# Recognizing a mixed basic and nonpolar surface on protein Mom

A surface that mixes positive charges, exposed nonpolar side chains and available backbone groups poses several chemical problems at once. A binder must cover the nonpolar patches while supplying partners for the polar groups that it takes out of water. The site considered here, on protein Mom from Rhodobacterales, is of this kind, and the binder is a helical miniprotein of 82 residues.

The target sequence, which may be a single domain of the protein: MSLGWIGHHDALWACQTWHYSKTIPAGKTVKIGVFEAGRFIGVVIFSRGSNPRIGWGYDLDQTEVCELTRVALDAHKSPVTRIISEAMAMTKAANPGLRLIISYAAIEEGHHGGIYQAGNWIYEGSIKSYKVKIGDELVHGRSMSARIKGLGMTATEYAKSLGLEALPRVHLQRHKYLMPLDRKMRRQVALLAKEYPKADSDV

The starting binder sequence: MKFYEVLREVVASEEFQIVLEPEDVKKVGEAVENGEVDVLLKDVARELGVSPEELLEKELTEDEKDVVIAFFMDWAEYYLNR

This is the structural model for those sequences.
């Protein structure tokens, strides 16, 4: 197994091929290709763009925290925990100010975060993600507010322009996992640790 | 319009109420009235290049109001998940 920096086109193709979302995160990303015996078999993506304030709960600025947003893998022989661990090390080496990586397991997709549990990530609990659904698109409240303001419409007017009586709210739940990258950061976030969610609790 | 006046206007707005259930809107509105916005205030002040104390008394331009609104939308989600 080897890792290498890859461009947007290869990362997008890997997400469209091997990730359930079929998308690549918007904004500034770090994209790491995964190779086995010279074959391109996946991507690991770190992002800061989806929520610029992810450091608020930890007193960290945007250069000190990022999100692990995609792990898109074909069939692979290397353990996923090793792939992620090496990708994190590579990202930290390129971004030495980084202190914390955050990742989420999408409860609505049936995920409890087994890969993060196997990697000894700290579990902070579940959170709600507040979105509006427009067709198949899930839009953050911040983005929806900006869109409506840019159109000069009320939310009701915008919904009607789409053939809706109102914009559908969707509250998604995610398990939140933390990986501290230095000893001081680990001591800080260890105080937040909760018992891992059980793999069999909702089958 | 000043910082807290902007926050109160947003809490009452249709745009804010789109994404939150009435119970969550009430929780956020109560947090605003109780002044439980320290993390928000400090980060907006840093973005605008003023102290938190100066920010509270500042008459905001339209561009500065947009900054406050954007930060507040992110803060509301943070607050509700704390």
């Amino acid at each position: 197994m080897s890792l290498g920096w890859i461009g947007h086109h290869d990362a997008l193709w890997a997400c469209q091929t091997w990730h359930y979302s079929k998308t690549i995160p918007a904004g500034k990303t770090v994209k790491i290709g995964v190779f086995e015996a010279g074959r391109f078999i996946g991507v690991v993506i770190f992002s800061r763009g989806s929520n610029p304030r992810i450091g608020w709960g930890y007193d960290l600025d945007q250069t000190e925290v990022c999100e692990l947003t995609r792990v898109a893998l074909d069939a692979h022989k290397s353990p996923v925990t090793r792939i992620i661990s090496e990708a994190m090390a590579m990202t930290k080496a390129a971004n030495p100010g980084l202190r914390l990586i955050i990742s989420y397991a999408a409860i609505e997709e049936g995920h409890h975060g087994g890969i993060y549990q196997a990697g000894n990530w700290i579990y902070e609990g579940s959170i709600k993600s507040y979105k509006v659904k427009i067709g198949d698109e899930l839009v953050h409240g911040r983005s929806m507010s900006a869109r409506i303001k840019g159109l000069g419409m009320t939310a009701t007017e915008y919904a009607k322009s789409l053939g809706l009586e109102a914009l559908p709210r969707v509250h998604l739940q995610r398990h939140k996992y933390l990986m501290p990258l230095d000893r001081k950061m680990r001591r800080q976030v260890a105080l937040l640790a909760k018992e891992y969610p059980k793999a069999d609790s909702d089958v | 319009m000043k910082f807290y006046e902007v926050l109160r206007e947003v809490v009452a707005s249709e745009e804010f109420q789109i994404v939150l259930e009435p119970e969550d809107v009430k929780k956020v509105g109560e947090a605003v009235e109780n002044g439980e916005v320290d993390v928000l205030l400090k980060d907006v002040a840093r973005e605008l290049g003023v102290s938190p104390e100066e920010l509270l008394e500042k008459e905001l331009t339209e561009d500065e109001k947009d900054v406050v609104i954007a930060f507040f939308m992110d803060w509301a989600e943070y607050y509700l998940n704390r």

All structures and binding effects described here are inferred by computation, not observed in experiments.

In the starting design, the binder's second helix and the loop after it lie against target residues I148, A155 and L167, and form backbone hydrogen bonds with the target strand bearing R169 and H171. The binder's sixth helix runs past target residues K149, R142, W56 and Y130, and its fourth helix also meets W56. Each variant carries one substitution and is compared with the reference, meaning the best design up to that point.

## The surface around target R142 and W56

With M73→Y in the binder's sixth helix, the target is predicted to be engaged better than by the starting design. The methionine rests against G141 and R142 on a target helix. Tyrosine keeps both contacts and extends to target S145, while binder A70 also comes to lie against R142. Glycine leaves a helix surface exposed, and a broad, flat ring plausibly covers that surface better than a flexible chain does. This variant becomes the reference.

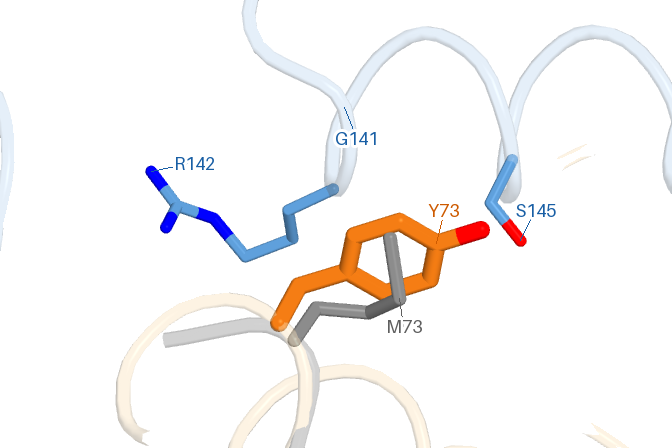
The binder's M73→Y substitution beside target G141, R142 and S145, with the old side chain in gray, the new one in orange and target residues in blue. Only one of the repeated predictions is pictured each time, with dashes for its possible hydrogen bonds; the text follows the consensus of the predictions, so the two can differ.

D43→Q, in the fourth helix, is expected to make the binder looser than the reference. Aspartate both touches target W56 and forms a hydrogen bond with it. The longer, neutral glutamine keeps the contact but loses the bond. Elsewhere, binder F71 gains contact with W56, but binder V19 loses its backbone hydrogen bond to target H171, and binder D74 parts from target N51. The lost hydrogen bonds may outweigh the added packing, and D43 stays.

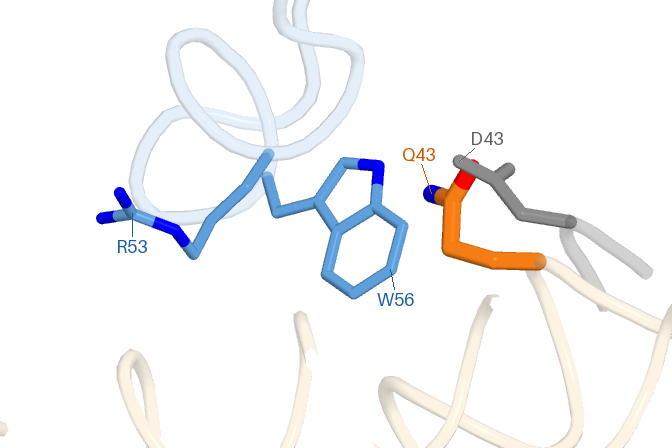
D43→Q on the binder, shown with target R53 and W56.

In the calculations, D74→N appears to compromise binding severely. This aspartate of the sixth helix lies against target N51, W56 and R142 and forms a salt bridge with the arginine. Asparagine has nearly the same shape but no charge, which suggests that the charge is what matters. The variant cannot be placed reliably on the target, so its own contacts are unknown. D74 is retained.

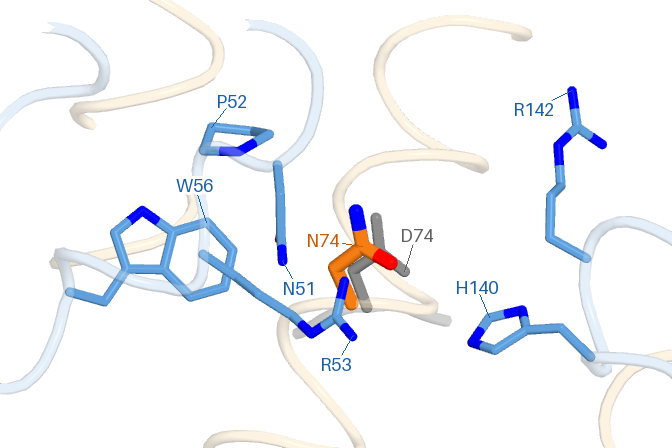
D74→N on the binder, among target N51, R53, W56, H140 and R142.

## The binder loop beside target Y130

With L20→Q in the loop after the second helix, the modelled engagement of the target is far worse than that of the reference. Leucine lays its side chain against target Y130 while its backbone hydrogen-bonds to target R169. The glutamine variant yields no trustworthy bound arrangement. A polar amide is probably a poor replacement for hydrocarbon against the tyrosine ring, and the substitution is dropped.

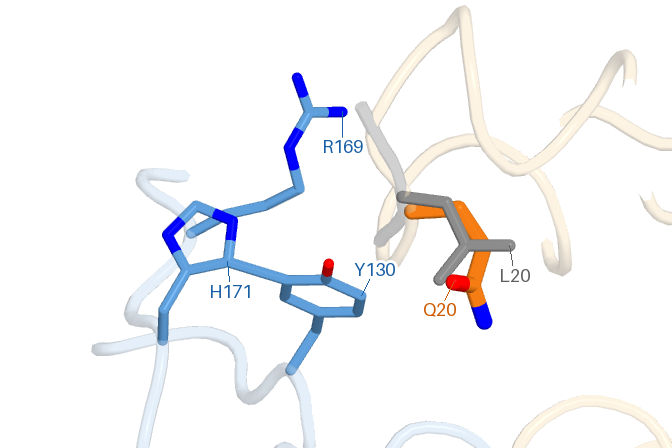
L20→Q on the binder, shown with target Y130, R169 and H171.

L20→F is predicted to make the binder tighter than the reference. Phenylalanine preserves both the contact with target Y130 and the backbone bond to R169, although binder E77 loses a hydrogen bond to the Y130 backbone. The contacts alone do not explain the gain. One reading, consistent with the glutamine result, is that the position favors nonpolar surface and that an aromatic ring fits Y130 more closely. F20 joins Y73 in the reference.

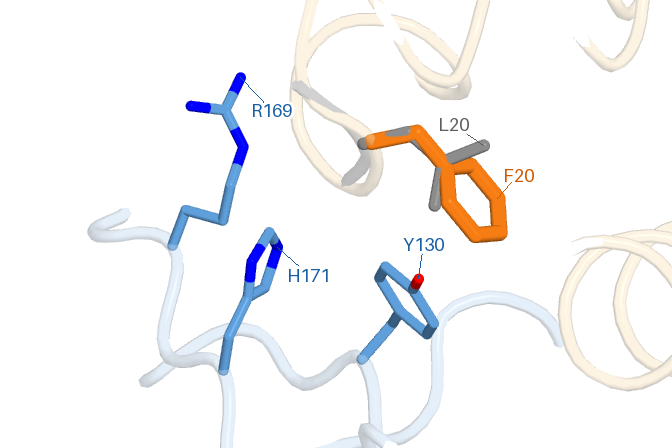
L20→F on the binder, shown with target Y130, R169 and H171.

## The patch formed by target R53 and W56

F71→A, in the sixth helix, appears neutral in the calculations. Phenylalanine leans on target R53, whereas alanine only grazes R53 and W56. Meanwhile, binder I18 and V19 gain contact with target V132, and binder E14 gains a hydrogen bond to the backbone of target T156. Either the ring contributes little or these adjustments offset its removal. The reference keeps F71.

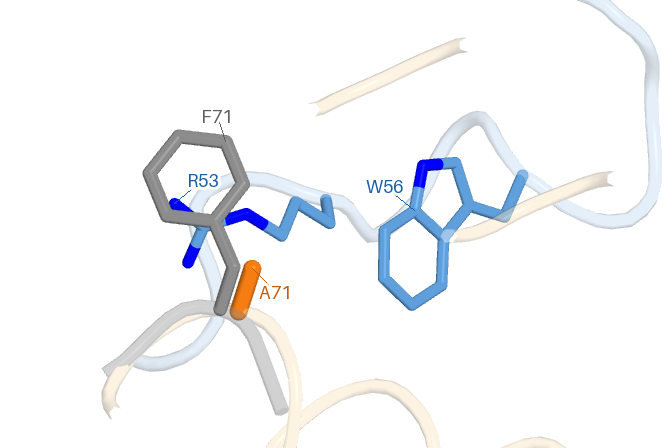
F71→A on the binder, next to target R53 and W56.

With D43→L in place, the target is predicted to be engaged less well than by the reference. Leucine still touches target W56, but its side chain cannot form a hydrogen bond. Binder V19 again loses its backbone bond to target H171, while binder E14 gains a bond to the target's T156 backbone. Polar glutamine and nonpolar leucine thus share the same hydrogen-bond losses, suggesting that contact with W56 alone does not replace the aspartate. D43 remains.

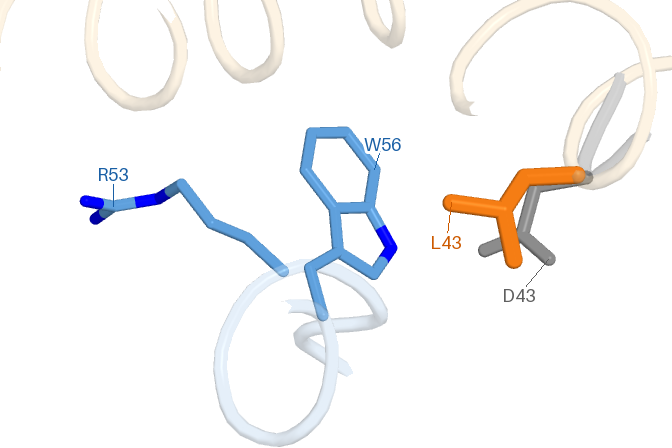
D43→L on the binder, next to target R53 and W56.

V39→P, in the fourth helix, is expected to leave the binder neither tighter nor looser. Both valine and proline offer a compact hydrocarbon surface to target W56, and no other contact changes. Proline often disturbs a helix, but it seems to be tolerated here. The substitution is not carried forward.

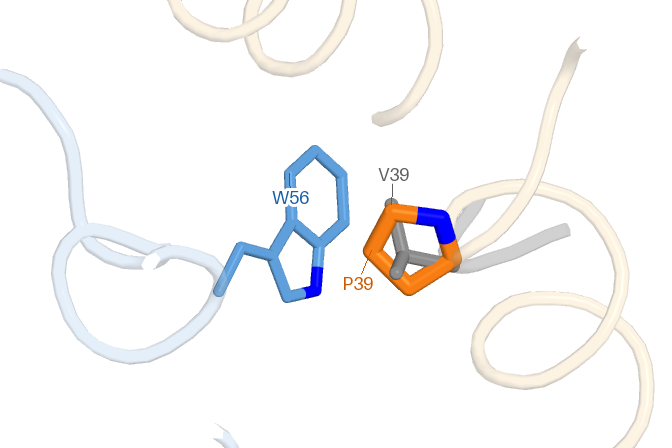
V39→P on the binder, beside target W56.

## The binder's second helix against target A155 and L167

In the calculations, E15→L appears to boost binding. In the current reference, this glutamate of the second helix touches target M144 and A155. Leucine keeps these partners and adds S145 and I148, while the neighboring binder residue E14 gains hydrogen bonds to the target backbone at A155 and T156. The patch is largely nonpolar, so leucine probably fills it without the cost of stripping water from a carboxylate. The reference now carries L15, F20 and Y73.

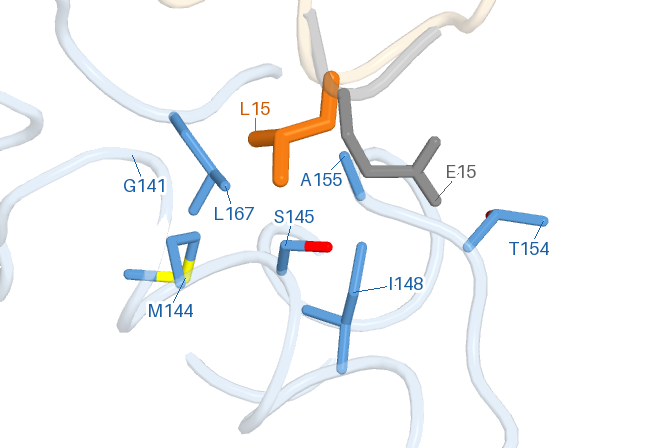
E15→L on the binder, with target residues including M144, S145, I148 and A155.

With L15→A in place, the modelled binder engages the target worse than the new reference does. Alanine reaches only target M144, giving up leucine's contacts with S145, I148 and A155. This suggests that being nonpolar is not sufficient, and that the side chain must also be large enough to span the patch. L15 stays.

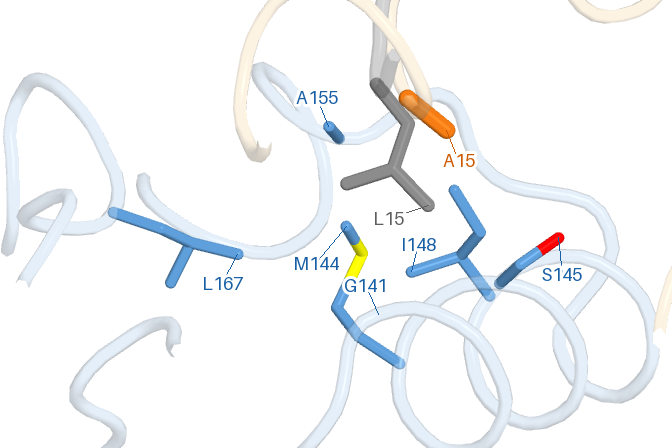
L15→A on the binder, with target residues including M144, S145, I148 and A155.

I18→L, further along the same helix, is predicted to make binding neither tighter nor looser. Either isomer rests against target L167 and forms a backbone hydrogen bond with target R169. Moving the branch point of the side chain seems to matter little to either interaction, and the reference keeps I18.

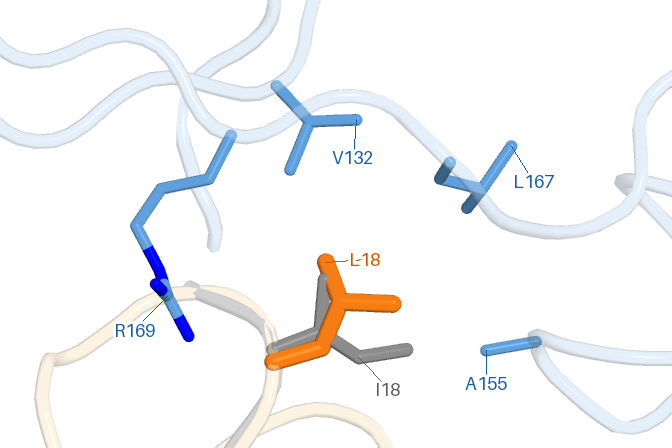
I18→L on the binder, among target V132, A155, L167 and R169.

## Target W56 and the helical face from G141 to K149

W75→F, in the sixth helix, appears to have a neutral effect on computed binding. The smaller ring maintains the contact with target W56, so the extra surface and ring NH of the binder's tryptophan seem dispensable. The reference is unchanged.

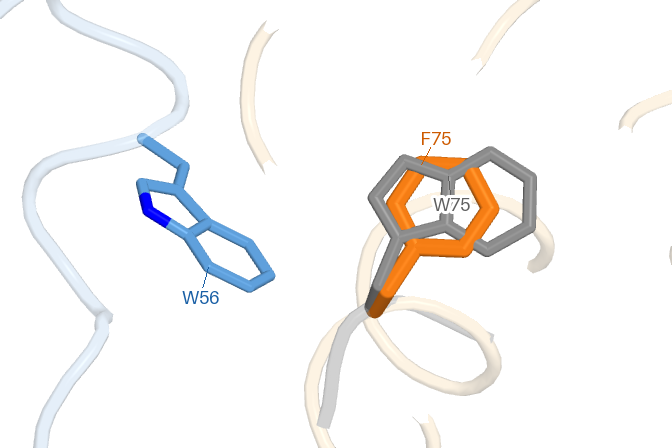
W75→F on the binder, beside target W56.

With Y73→T in place, the target is predicted to be engaged far worse than by the reference. Threonine still meets target G141 and R142 but falls short of S145. A new hydrogen bond between binder D24 and target Y130 does not make up the difference. The short side chain probably covers too little of the target helix, and its branching near the backbone may also suit the binder's helix poorly. Y73 is retained.

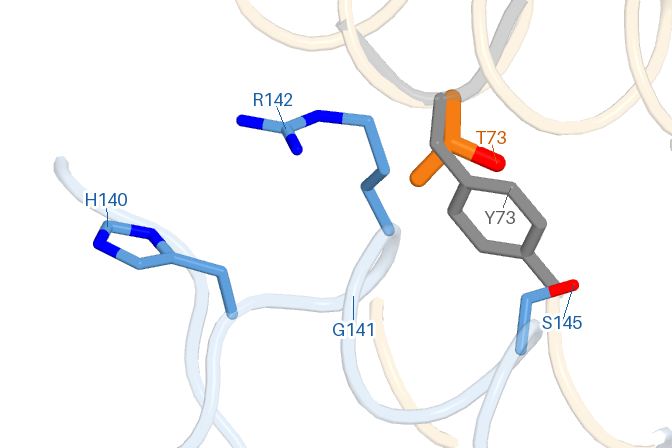
Y73→T on the binder, facing target H140, G141, R142 and S145.

L15→P is expected to give a looser binder than the reference. Of leucine's partners on the target, proline retains only I148, and binder E14 no longer rests against target T156. As with alanine, reduced coverage is a likely cause, and proline may also distort the second helix. The substitution is set aside.

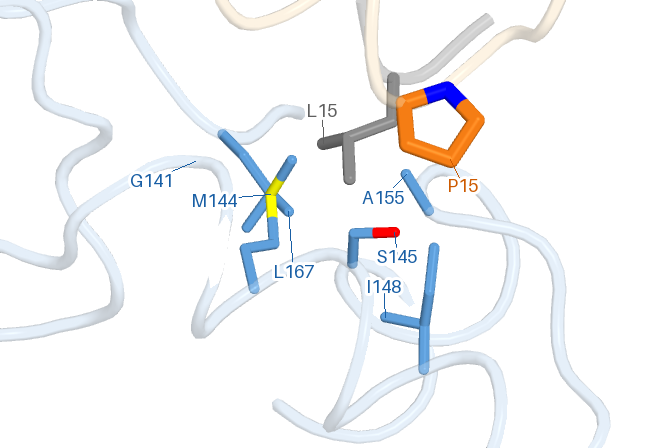
L15→P on the binder, with target residues including M144, S145, I148 and A155.

In the calculations, Y73→K appears to weaken binding greatly. Lysine loses the ring's contacts with target G141 and R142 and merely brushes S145. Binder A70 separates from target R142, binder E14 loses its packing against target T156, and the salt bridge from binder E62 to target K149 disappears. Poor coverage again fits the result, perhaps compounded by repulsion between the lysine and R142. The reference keeps Y73.

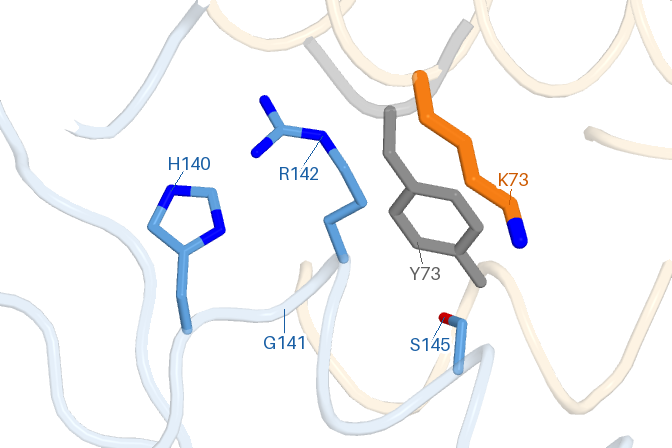
Y73→K on the binder, facing target H140, G141, R142 and S145.

With L15→Y in place, predicted engagement of the target falls far below that of the reference. Tyrosine keeps target S145, I148 and A155, loses M144, reaches K149 and T154, and hydrogen-bonds to the backbone of M153. Binder I18 gains contact with target V132 and A155, as does binder Y78 with target G57. However, binder E62 loses its salt bridge to target K149, binder E21 its hydrogen bond to target H171, and binder E14 its packing against target T156. The ring may be too large for the place that leucine occupies, so that its new contacts come at the price of a shifted interface. L15 stays.

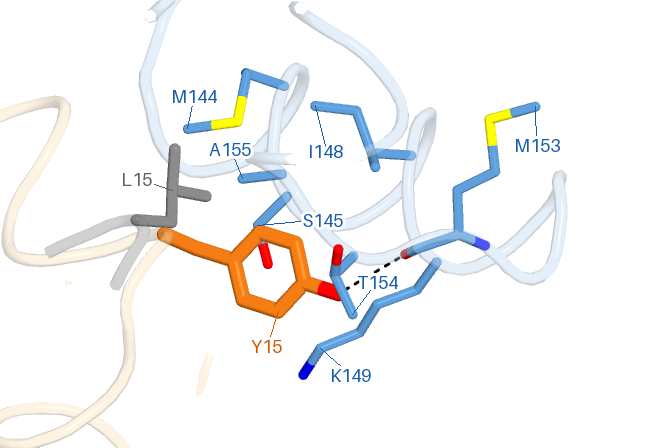
L15→Y on the binder, among target M144, S145, I148, K149, M153, T154 and A155.

## The interface as a whole

The best design of the series combines E15→L, L20→F and M73→Y. Its predicted binding is far better than that of the starting design, and its interface is modelled with confidence.

Its sequence is: MKFYEVLREVVASELFQIVFEPEDVKKVGEAVENGEVDVLLKDVARELGVSPEELLEKELTEDEKDVVIAFFYDWAEYYLNR

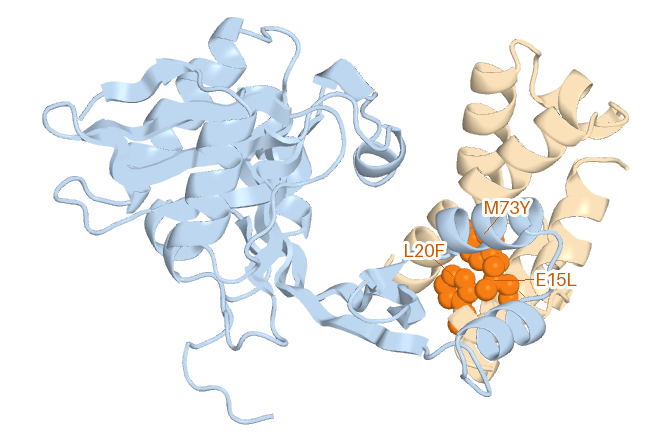
The whole final complex, with the target in pale blue, the binder in pale orange and the side chains that differ from the start as orange spheres.

The predictions favor well-fitted nonpolar or aromatic side chains at binder positions 15, 20 and 73. Position 15 does best with a medium-sized aliphatic residue, leucine, spanning target M144, S145, I148 and A155. Position 20 favors a nonpolar partner for target Y130, with phenylalanine ahead of leucine. Position 73 favors tyrosine, lying across target G141, R142 and S145.

They also favor keeping the binder's aspartates at 74 and 43. In the final model, D74 forms salt bridges with target R53 and R142 and hydrogen bonds with target N51 and H140, while D43 hydrogen-bonds to target W56. The backbone of binder residues 17 to 20 adds hydrogen bonds to target R169 and H171. Binder positions 18, 39, 71 and 75 appear more permissive, although each is tested with only one alternative.

The changes to avoid, on these predictions, are removing the charge at binder position 74, giving up the hydrogen bond at 43, placing a polar amide at 20, and putting a short or positively charged residue at 73. At position 15, alanine and proline seem to cover too little, while tyrosine seems to need more room than the target offers.